# Fitting a minibinder to a YprB ribonuclease H-like domain

This site mixes oily side chains with charges and exposed backbone, so a binder must cover the greasy patches without leaving polar groups buried and unpaired. The target is a YprB ribonuclease H-like domain-containing protein from the Parcubacteria group, and the binder is a 65-residue helical miniprotein. All structures and outcomes here are predictions, and real binding may differ.

Target sequence: MNKIVFDIETKNSFADVGRGDITKLDISLLVIYNYTTDSYQSFVEEEFKDLWPILEKADLLIGFNSDFFDIPILNKYYPGDLTKIKSVDLLKEIKKSYGKMLPLDLLAAGTLGINKSGHGLEALRWWREGQIDKIRAYCQQDVKITKDLYDFALTNGYLQYKVLNDVQKIPLDTASWEQKVDSGINLTMPW

Starting binder: MSEYEIKFAALLEQYKATEDEDLKQVLILQAFDVVNDADDTGNPEYDDFLVDAMFTMIDYGILGH

Here is the predicted structure of the unmutated complex.
């Protein structure tokens, strides 16, 4: 199974472009983790031509809030339809099972023992200043956290979030996550 | 402005004003609780707030970006 974890950073913010049209945001950098190669790669817009073959072979896309945010924005650049690829959005899975959305930072702290720092406003400044390496490091940290949360949930059947010393378990139903999508129109149909 | 919008805005201002990482985590959870409470109503009058709050949290790197 070809699994890809991914995350994007943007050149601009909703405060800059106005709310209501997510496709007005422009990608500064995208990072993937590829389970098949056990490696990270980053892509700026000029390199997306090298990204498309990787995504077209993917059986599963994994992200955090990715169905709402990353996929629609990335599809602006792709001549096909990325929503045809099976997707596990950890935020959607948490809300479906637990009834609430929870932030990535608290999940990283509770599940992985990682204190995530920095936020997207710094990435906007780094883009204006040409500091692509800082954007890459920040984005890759989020991809690694998302990957490690996915692996933990798949193995253990839960995630945890932490606020101060309070840790709460979030049971997750992961049974369908790595089921192959049956592309199955039954091609044996007589008509 | 709804009570959800007022509460969320106040929490975000506190989040921006502090350097205390523990307080930031508490404020983030409280902000998410406001959003979750509004969403749980199922009332479409909050749809614009829910979208705006999600975009705001994305801009600040809170919602995984």
């Amino acid at each position: 199974m070809n699994k890809i974890v991914f995350d994007i950073e943007t050149k601009n913010s909703f405060a800059d472009v106005g709310r209501g049209d997510i496709t007005k945001l422009d990608i500064s950098l995208l990072v993937i983790y590829n389970y098949t190669t056990d490696s990270y790669q980053s892509f700026v817009e000029e390199e997306f031509k090298d990204l498309w073959p990787i995504l077209e072979k993917a059986d599963l896309l994994i992200g955090f809030n990715s169905d709402f945010f990353d996929i629609p924005i990335l599809n602006k650049y792709y001549p096909g339809d990325l929503t045809k690829i099976k997707s596990v959005d950890l935020l959607k899975e948490i809300k479906k099972s637990y009834g609430k959305m929870l932030p990535l930072d608290l999940l990283a702290a509770g599940t992985l023992g990682i204190n995530k720092s920095g936020h997207g406003l710094e990435a906007l400044r780094w883009w204006r200043e040409g500091q692509i390496d800082k954007i890459r490091a920040y984005c890759q940290q989020d991809v690694k956290i998302t990957k490690d949360l996915y692996d933990f949930a798949l193995t253990n059947g839960y995630l945890q979030y932490k606020v101060l010393n309070d840790v709460q378990k979030i049971p997750l139903d992961t049974a369908s996550w790595e089921q192959k999508v049956d592309s199955g129109i039954n091609l044996t149909m007589p008509w | 402005m709804s009570e959800y919008e007022i509460k969320f805005a106040a929490l975000l201002e506190q989040y921006k004003a502090t350097e205390d990482e523990d307080l930031k985590q508490v404020l983030i959870l409280q902000a998410f609780d406001v959003v979750n409470d509004a969403d749980d109503t199922g009332n479409p009058e909050y749809d614009d707030f829910l979208v705006d709050a999600m975009f705001t949290m994305i801009d600040y790197g809170i919602l995984g970006h």

Each mutant alters the binder and is compared with the working design, the best one so far.

## Helix 3 and the C-terminal tail

What does Val51Glu + Leu63Phe do? Val51, in helix 3, has no stable contact, while Leu63, in the tail, rests on target Asn65 and Leu91. The calculation favors this mutant, which becomes the working design. Phe63 keeps both partners and adds target Phe64, while Glu51 only grazes target Gly20. Binder Ile62 also gains contact with target Pro103 and a backbone hydrogen bond to Leu104. The larger ring may seat the tail better, though neither substitution is tested alone.

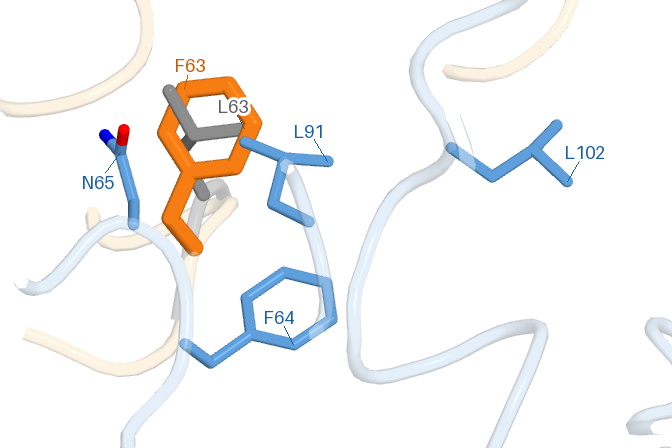
Leu63Phe beside target Phe64, Asn65 and Leu91, with the old side chain gray, the new one orange and target residues blue. Only one of the repeated predictions is pictured each time, with dashes for its possible hydrogen bonds; only those that persist from model to model count as bonds in the text.

How does Phe55Tyr + Tyr60Leu fare? Phe55 lies against target Phe14, Arg19 and Phe68, and Tyr60 skims target residues 119 to 121. This pair is favored too, and both substitutions are kept. Tyr55 retains the ring's contacts and hydrogen-bonds to the backbone of target Gly20. Leu60 just brushes target Gly120, and binder Ile28 loses target Pro103. The added hydrogen bond may help, but so might trimming position 60.

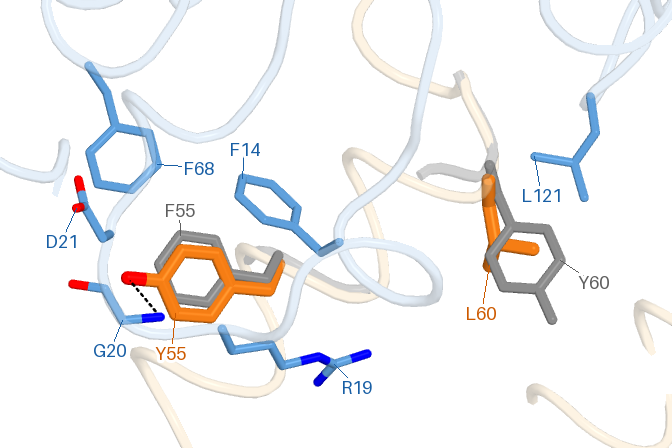
Phe55Tyr + Tyr60Leu near target Phe14, Arg19, Gly20, Phe68 and Leu121.

What follows from lengthening an acid with Asp59Glu? Asp59 touches target Ser13 and Phe14 and hydrogen-bonds to the backbone of Phe14 and Ala15. The calculation is indifferent, so Asp59 stays. Glu59 still touches Phe14 but trades the backbone bonds for a salt bridge to target Arg19, and binder Asn36 gains a hydrogen bond to target Lys95. The gains and losses seem to cancel.

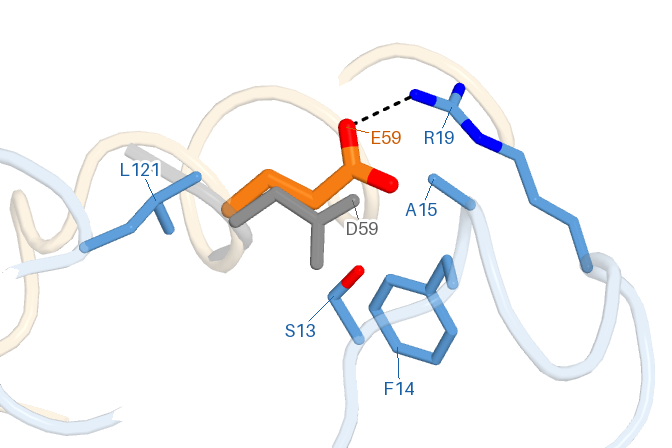
Asp59Glu with target Ser13, Phe14, Ala15 and Arg19.

What about Ile62Phe, in the tail? Ile62 now holds the target through its backbone hydrogen bond with Leu104. The substitution is strongly favored by the calculation and joins the working design. Phe62 keeps that bond, and binder Ile28 regains target Pro103. These contacts hardly explain so large a gain; perhaps the ring steadies the tail against the rest of the binder.

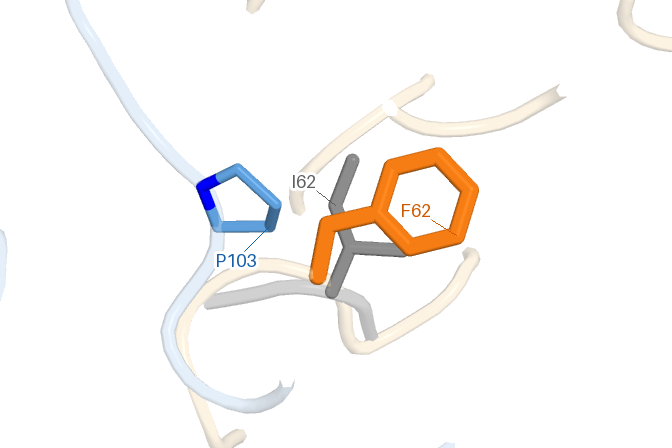
Ile62Phe near target Pro103.

Does Asp22Asn + Asp59Glu shift the balance? Asp22, in helix 2, leans on target Leu164, and Asp59 binds the backbone of target Phe14 and Ala15. The mutant comes out about level and is set aside. Asn22 keeps Leu164, and Glu59 again switches to target Arg19. A nonpolar neighbor such as leucine probably has little need of a charge at 22.

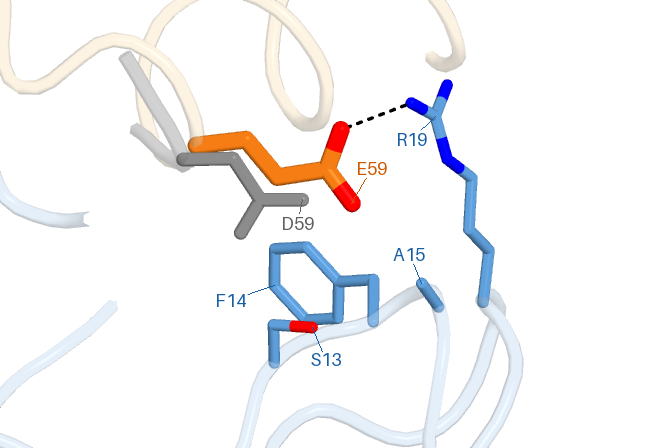
Asp59Glu beside target Ser13, Phe14, Ala15 and Arg19.

## The central face and its surroundings

What happens with Phe32Lys + Phe62Tyr? Phe32, in helix 2, covers target Met101, Leu102 and Pro103, while Phe62 makes the backbone bond to Leu104. The calculation strongly disfavors the pair, and both phenylalanines stay. The binder can no longer be placed with confidence, so there are no new contacts to read. A charge on this nonpolar patch is a plausible cause, but the hydroxyl at 62 could contribute.

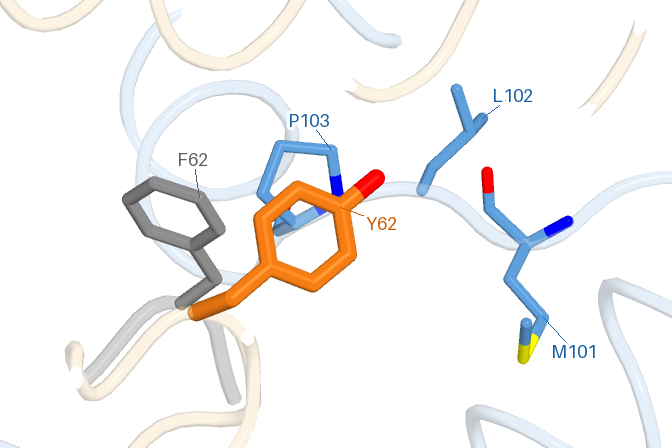
Phe62Tyr with target Met101, Leu102 and Pro103.

How does helix 3 respond to Asp48Glu + Tyr55Gln? Asp48 grazes target Arg19, and Tyr55 contacts target Phe14, Arg19, Gly20 and Phe68. Neither favored nor disfavored, the mutant is not adopted. Glu48 has no lasting partner, while Gln55 keeps only Phe14 and the hydrogen bond to Gly20. A ring at 55 therefore seems dispensable when a polar side chain can reach that backbone.

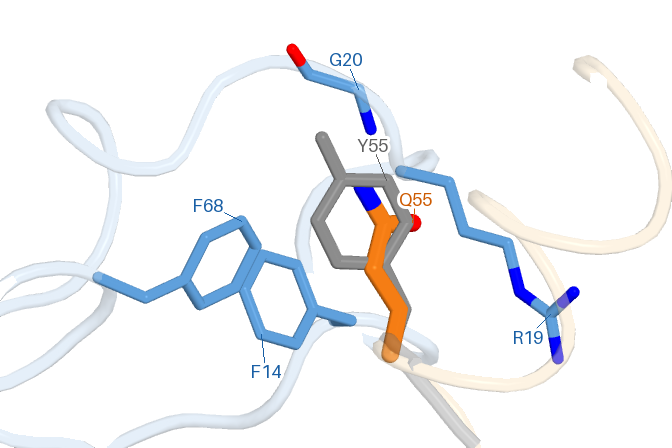
Tyr55Gln among target Phe14, Arg19, Gly20 and Phe68.

Does Leu12Ile, in helix 1, register? Leu12 makes no consistent contact with the target. The calculation sees little difference, and leucine remains. Ile12 makes none either, as suits a swap of similar side chains away from the interface.

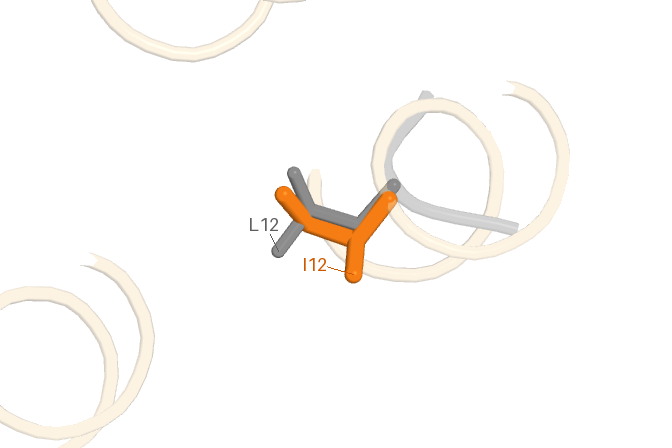
Leu12Ile, with no target residue close enough to draw.

What comes of Asp22Phe + Gly64Ala? Asp22 rests on target Leu164, and Gly64, in the tail, lightly touches target Asp7, Glu9, Leu104, Lys116 and Asp142. This mutant is disfavored by the calculation and dropped. Phe22 still meets only Leu164, while Ala64 brushes target Asp7, Phe64, Leu104 and Asp142. A methyl group may crowd this largely charged spot or restrict the tail's backbone, though Phe22 could be responsible instead.

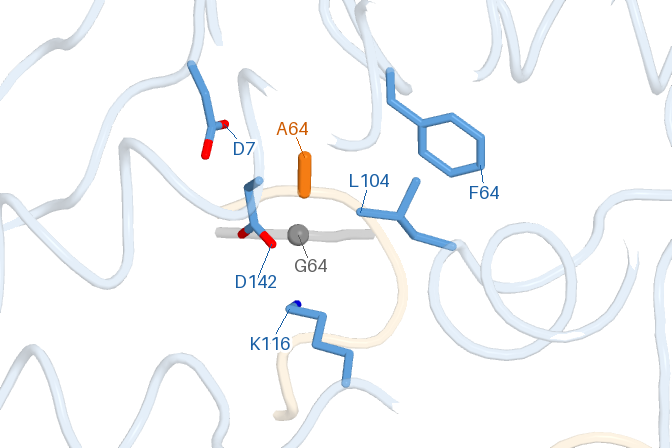
Gly64Ala amid target Asp7, Phe64, Leu104, Lys116 and Asp142.

What is the effect of Asp39Glu + Tyr55Glu? Asp39, in helix 2, forms a salt bridge with target Lys95, and Tyr55 spans target Phe14, Arg19, Gly20 and Phe68. The result is about even, leaving the working design unchanged. Glu39 preserves its bridge. Glu55 loses Phe68 but keeps Phe14 and the Gly20 hydrogen bond, and adds a salt bridge to Arg19. Charge pairing may make up for the lost aromatic contact.

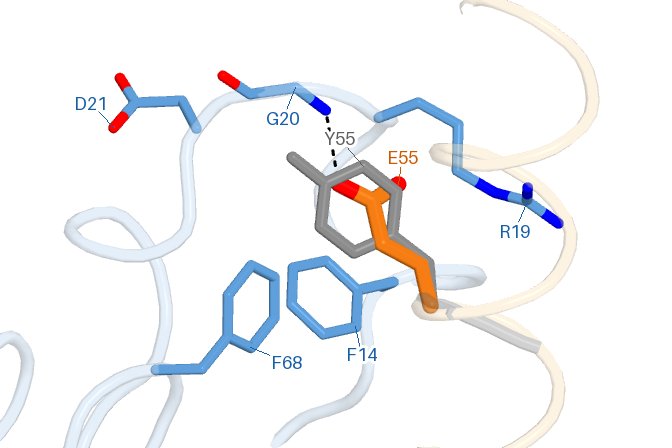
Tyr55Glu with target Phe14, Arg19, Gly20 and Phe68.

## Helix 2 and the tail

Where does Gln25Ala + Phe62Trp lead? Gln25 lies against target Leu106, and Phe62 shares its backbone bond with target Leu104. The calculation has no clear preference, so neither substitution is kept. Ala25 only skims target Leu106 and Val163, Trp62 retains the backbone bond, and binder Tyr55 loses its bond to target Gly20. Position 62 appears to accept a larger ring, unless the two substitutions offset each other.

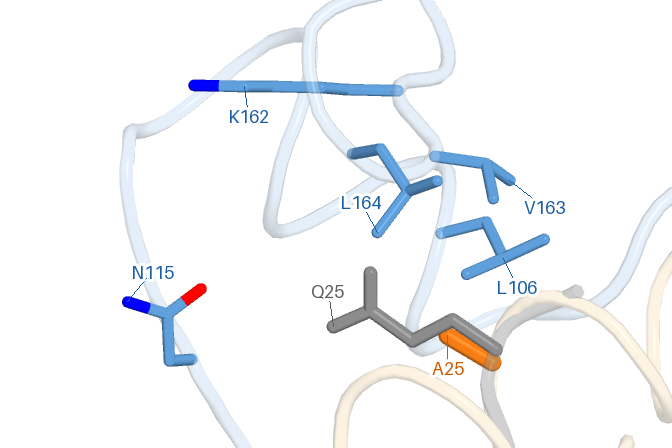
Gln25Ala near target Leu106, Val163 and Leu164.

And Gln25Leu + Phe32Tyr? Gln25 meets target Leu106, and Phe32 sits over target Met101, Leu102 and Pro103. The pair is heavily disfavored and is discarded. Both new residues keep the old partners, so the contacts do not explain the drop. Like lysine, tyrosine brings a polar group to the nonpolar patch, where burial could be costly. Suspicion falls on position 32, although Leu25 is not ruled out.

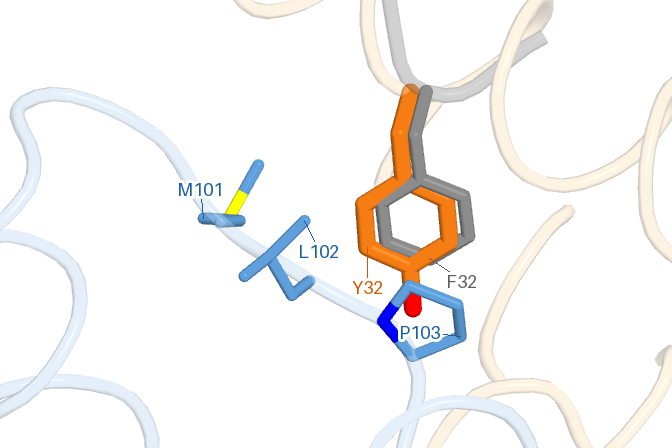
Phe32Tyr against target Met101, Leu102 and Pro103.

What does Leu29Tyr change? Leu29 nestles against target Leu106, Tyr161 and Val163. The calculation rates the two about equally, and Leu29 is retained. Tyr29 has the same partners, while binder Gln25 gains contact with target Val163 and a hydrogen bond to the Leu164 backbone. This patch seems to have room for a ring, though the extra contacts bring no predicted advantage.

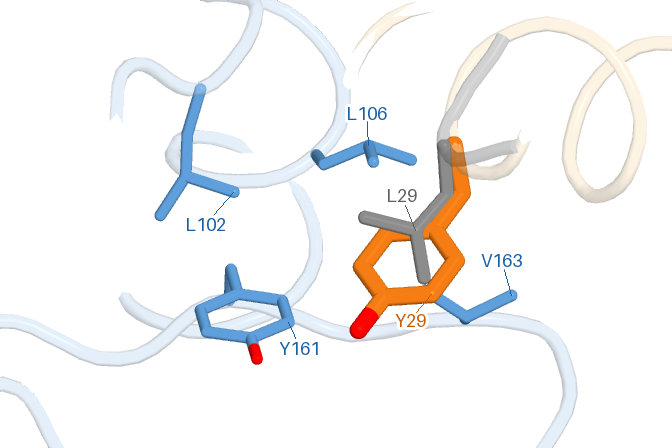
Leu29Tyr beside target Leu102, Leu106, Tyr161 and Val163.

## The binder's acidic residues

How does Asp48Glu + Asp59Gly compare? Asp48 is in slight contact with target Arg19, while Asp59 touches target Ser13 and bonds to the backbone of Phe14 and Ala15. The calculation barely distinguishes this mutant, and both aspartates stay. Glu48 loses touch with the target, and Gly59 merely brushes target Phe14 and Leu121. The hydrogen bonds from Asp59 apparently add little, perhaps because water can replace them.

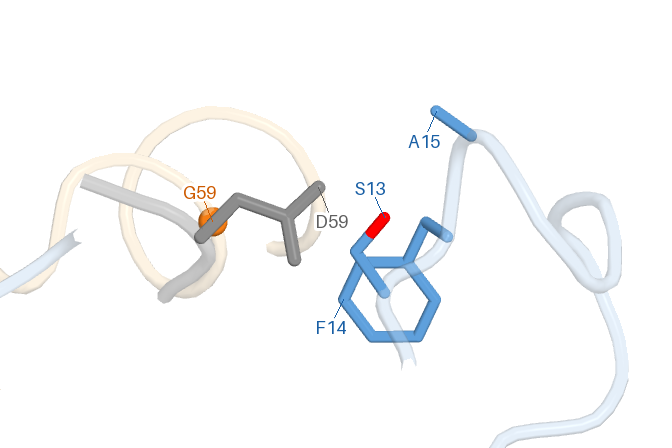
Asp59Gly next to target Ser13, Phe14 and Ala15.

What does Glu19Asp + Asp59Glu bring? Binder Glu19, in a loop, has no regular target partner, and Asp59 holds the backbone of target Phe14 and Ala15. The outcome is essentially unchanged, and the pair is not carried forward. Asp19 stays clear of the target, while Glu59 bridges to target Arg19, again an apparently even exchange.

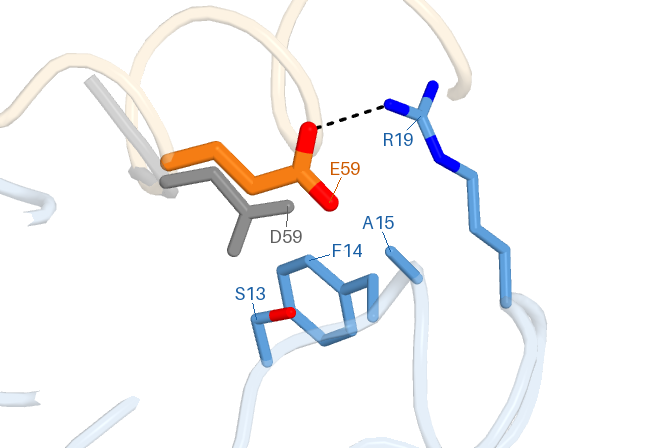
Asp59Glu alongside target Ser13, Phe14, Ala15 and Arg19.

## What this target wants

The best design carries Val51Glu + Phe55Tyr + Tyr60Leu + Ile62Phe + Leu63Phe. The calculation strongly favors it over the start and models its interface with confidence.

Final binder: MSEYEIKFAALLEQYKATEDEDLKQVLILQAFDVVNDADDTGNPEYDDFLEDAMYTMIDLGFFGH

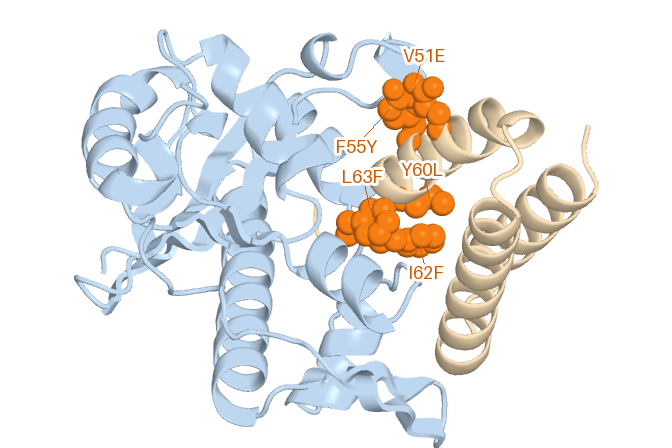
The final complex, with the target pale blue, the binder pale orange and side chains that differ from the start as orange spheres.

The predictions favor a nonpolar face on helix 2, with Phe32 over target Met101, Leu102 and Pro103, and leucine or tyrosine at 29 against target Leu106, Tyr161 and Val163. At its edge, aspartate or glutamate at 39 pairs with target Lys95.

On helix 3, they favor a side chain at 55 that touches target Phe14 and can hydrogen-bond to the Gly20 backbone; tyrosine, glutamine and glutamate all serve. Position 59 is tolerant. Binder Met54 and Ile58 on target Phe68, Asp52 on target Arg19 and His65 on target Asp7 also carry the modelled interface, but are never varied.

In the tail, the predictions favor aromatic residues. Phenylalanine at 62 gives the clearest single gain, and Phe63, against target Phe64, Asn65 and Leu91, belongs to a favored pair. They caution against lysine or tyrosine at 32 and, less firmly, against replacing Gly64 or putting a ring at 22. Each of these warnings comes from a double mutant, so the partner substitution may bear some or all of the cost.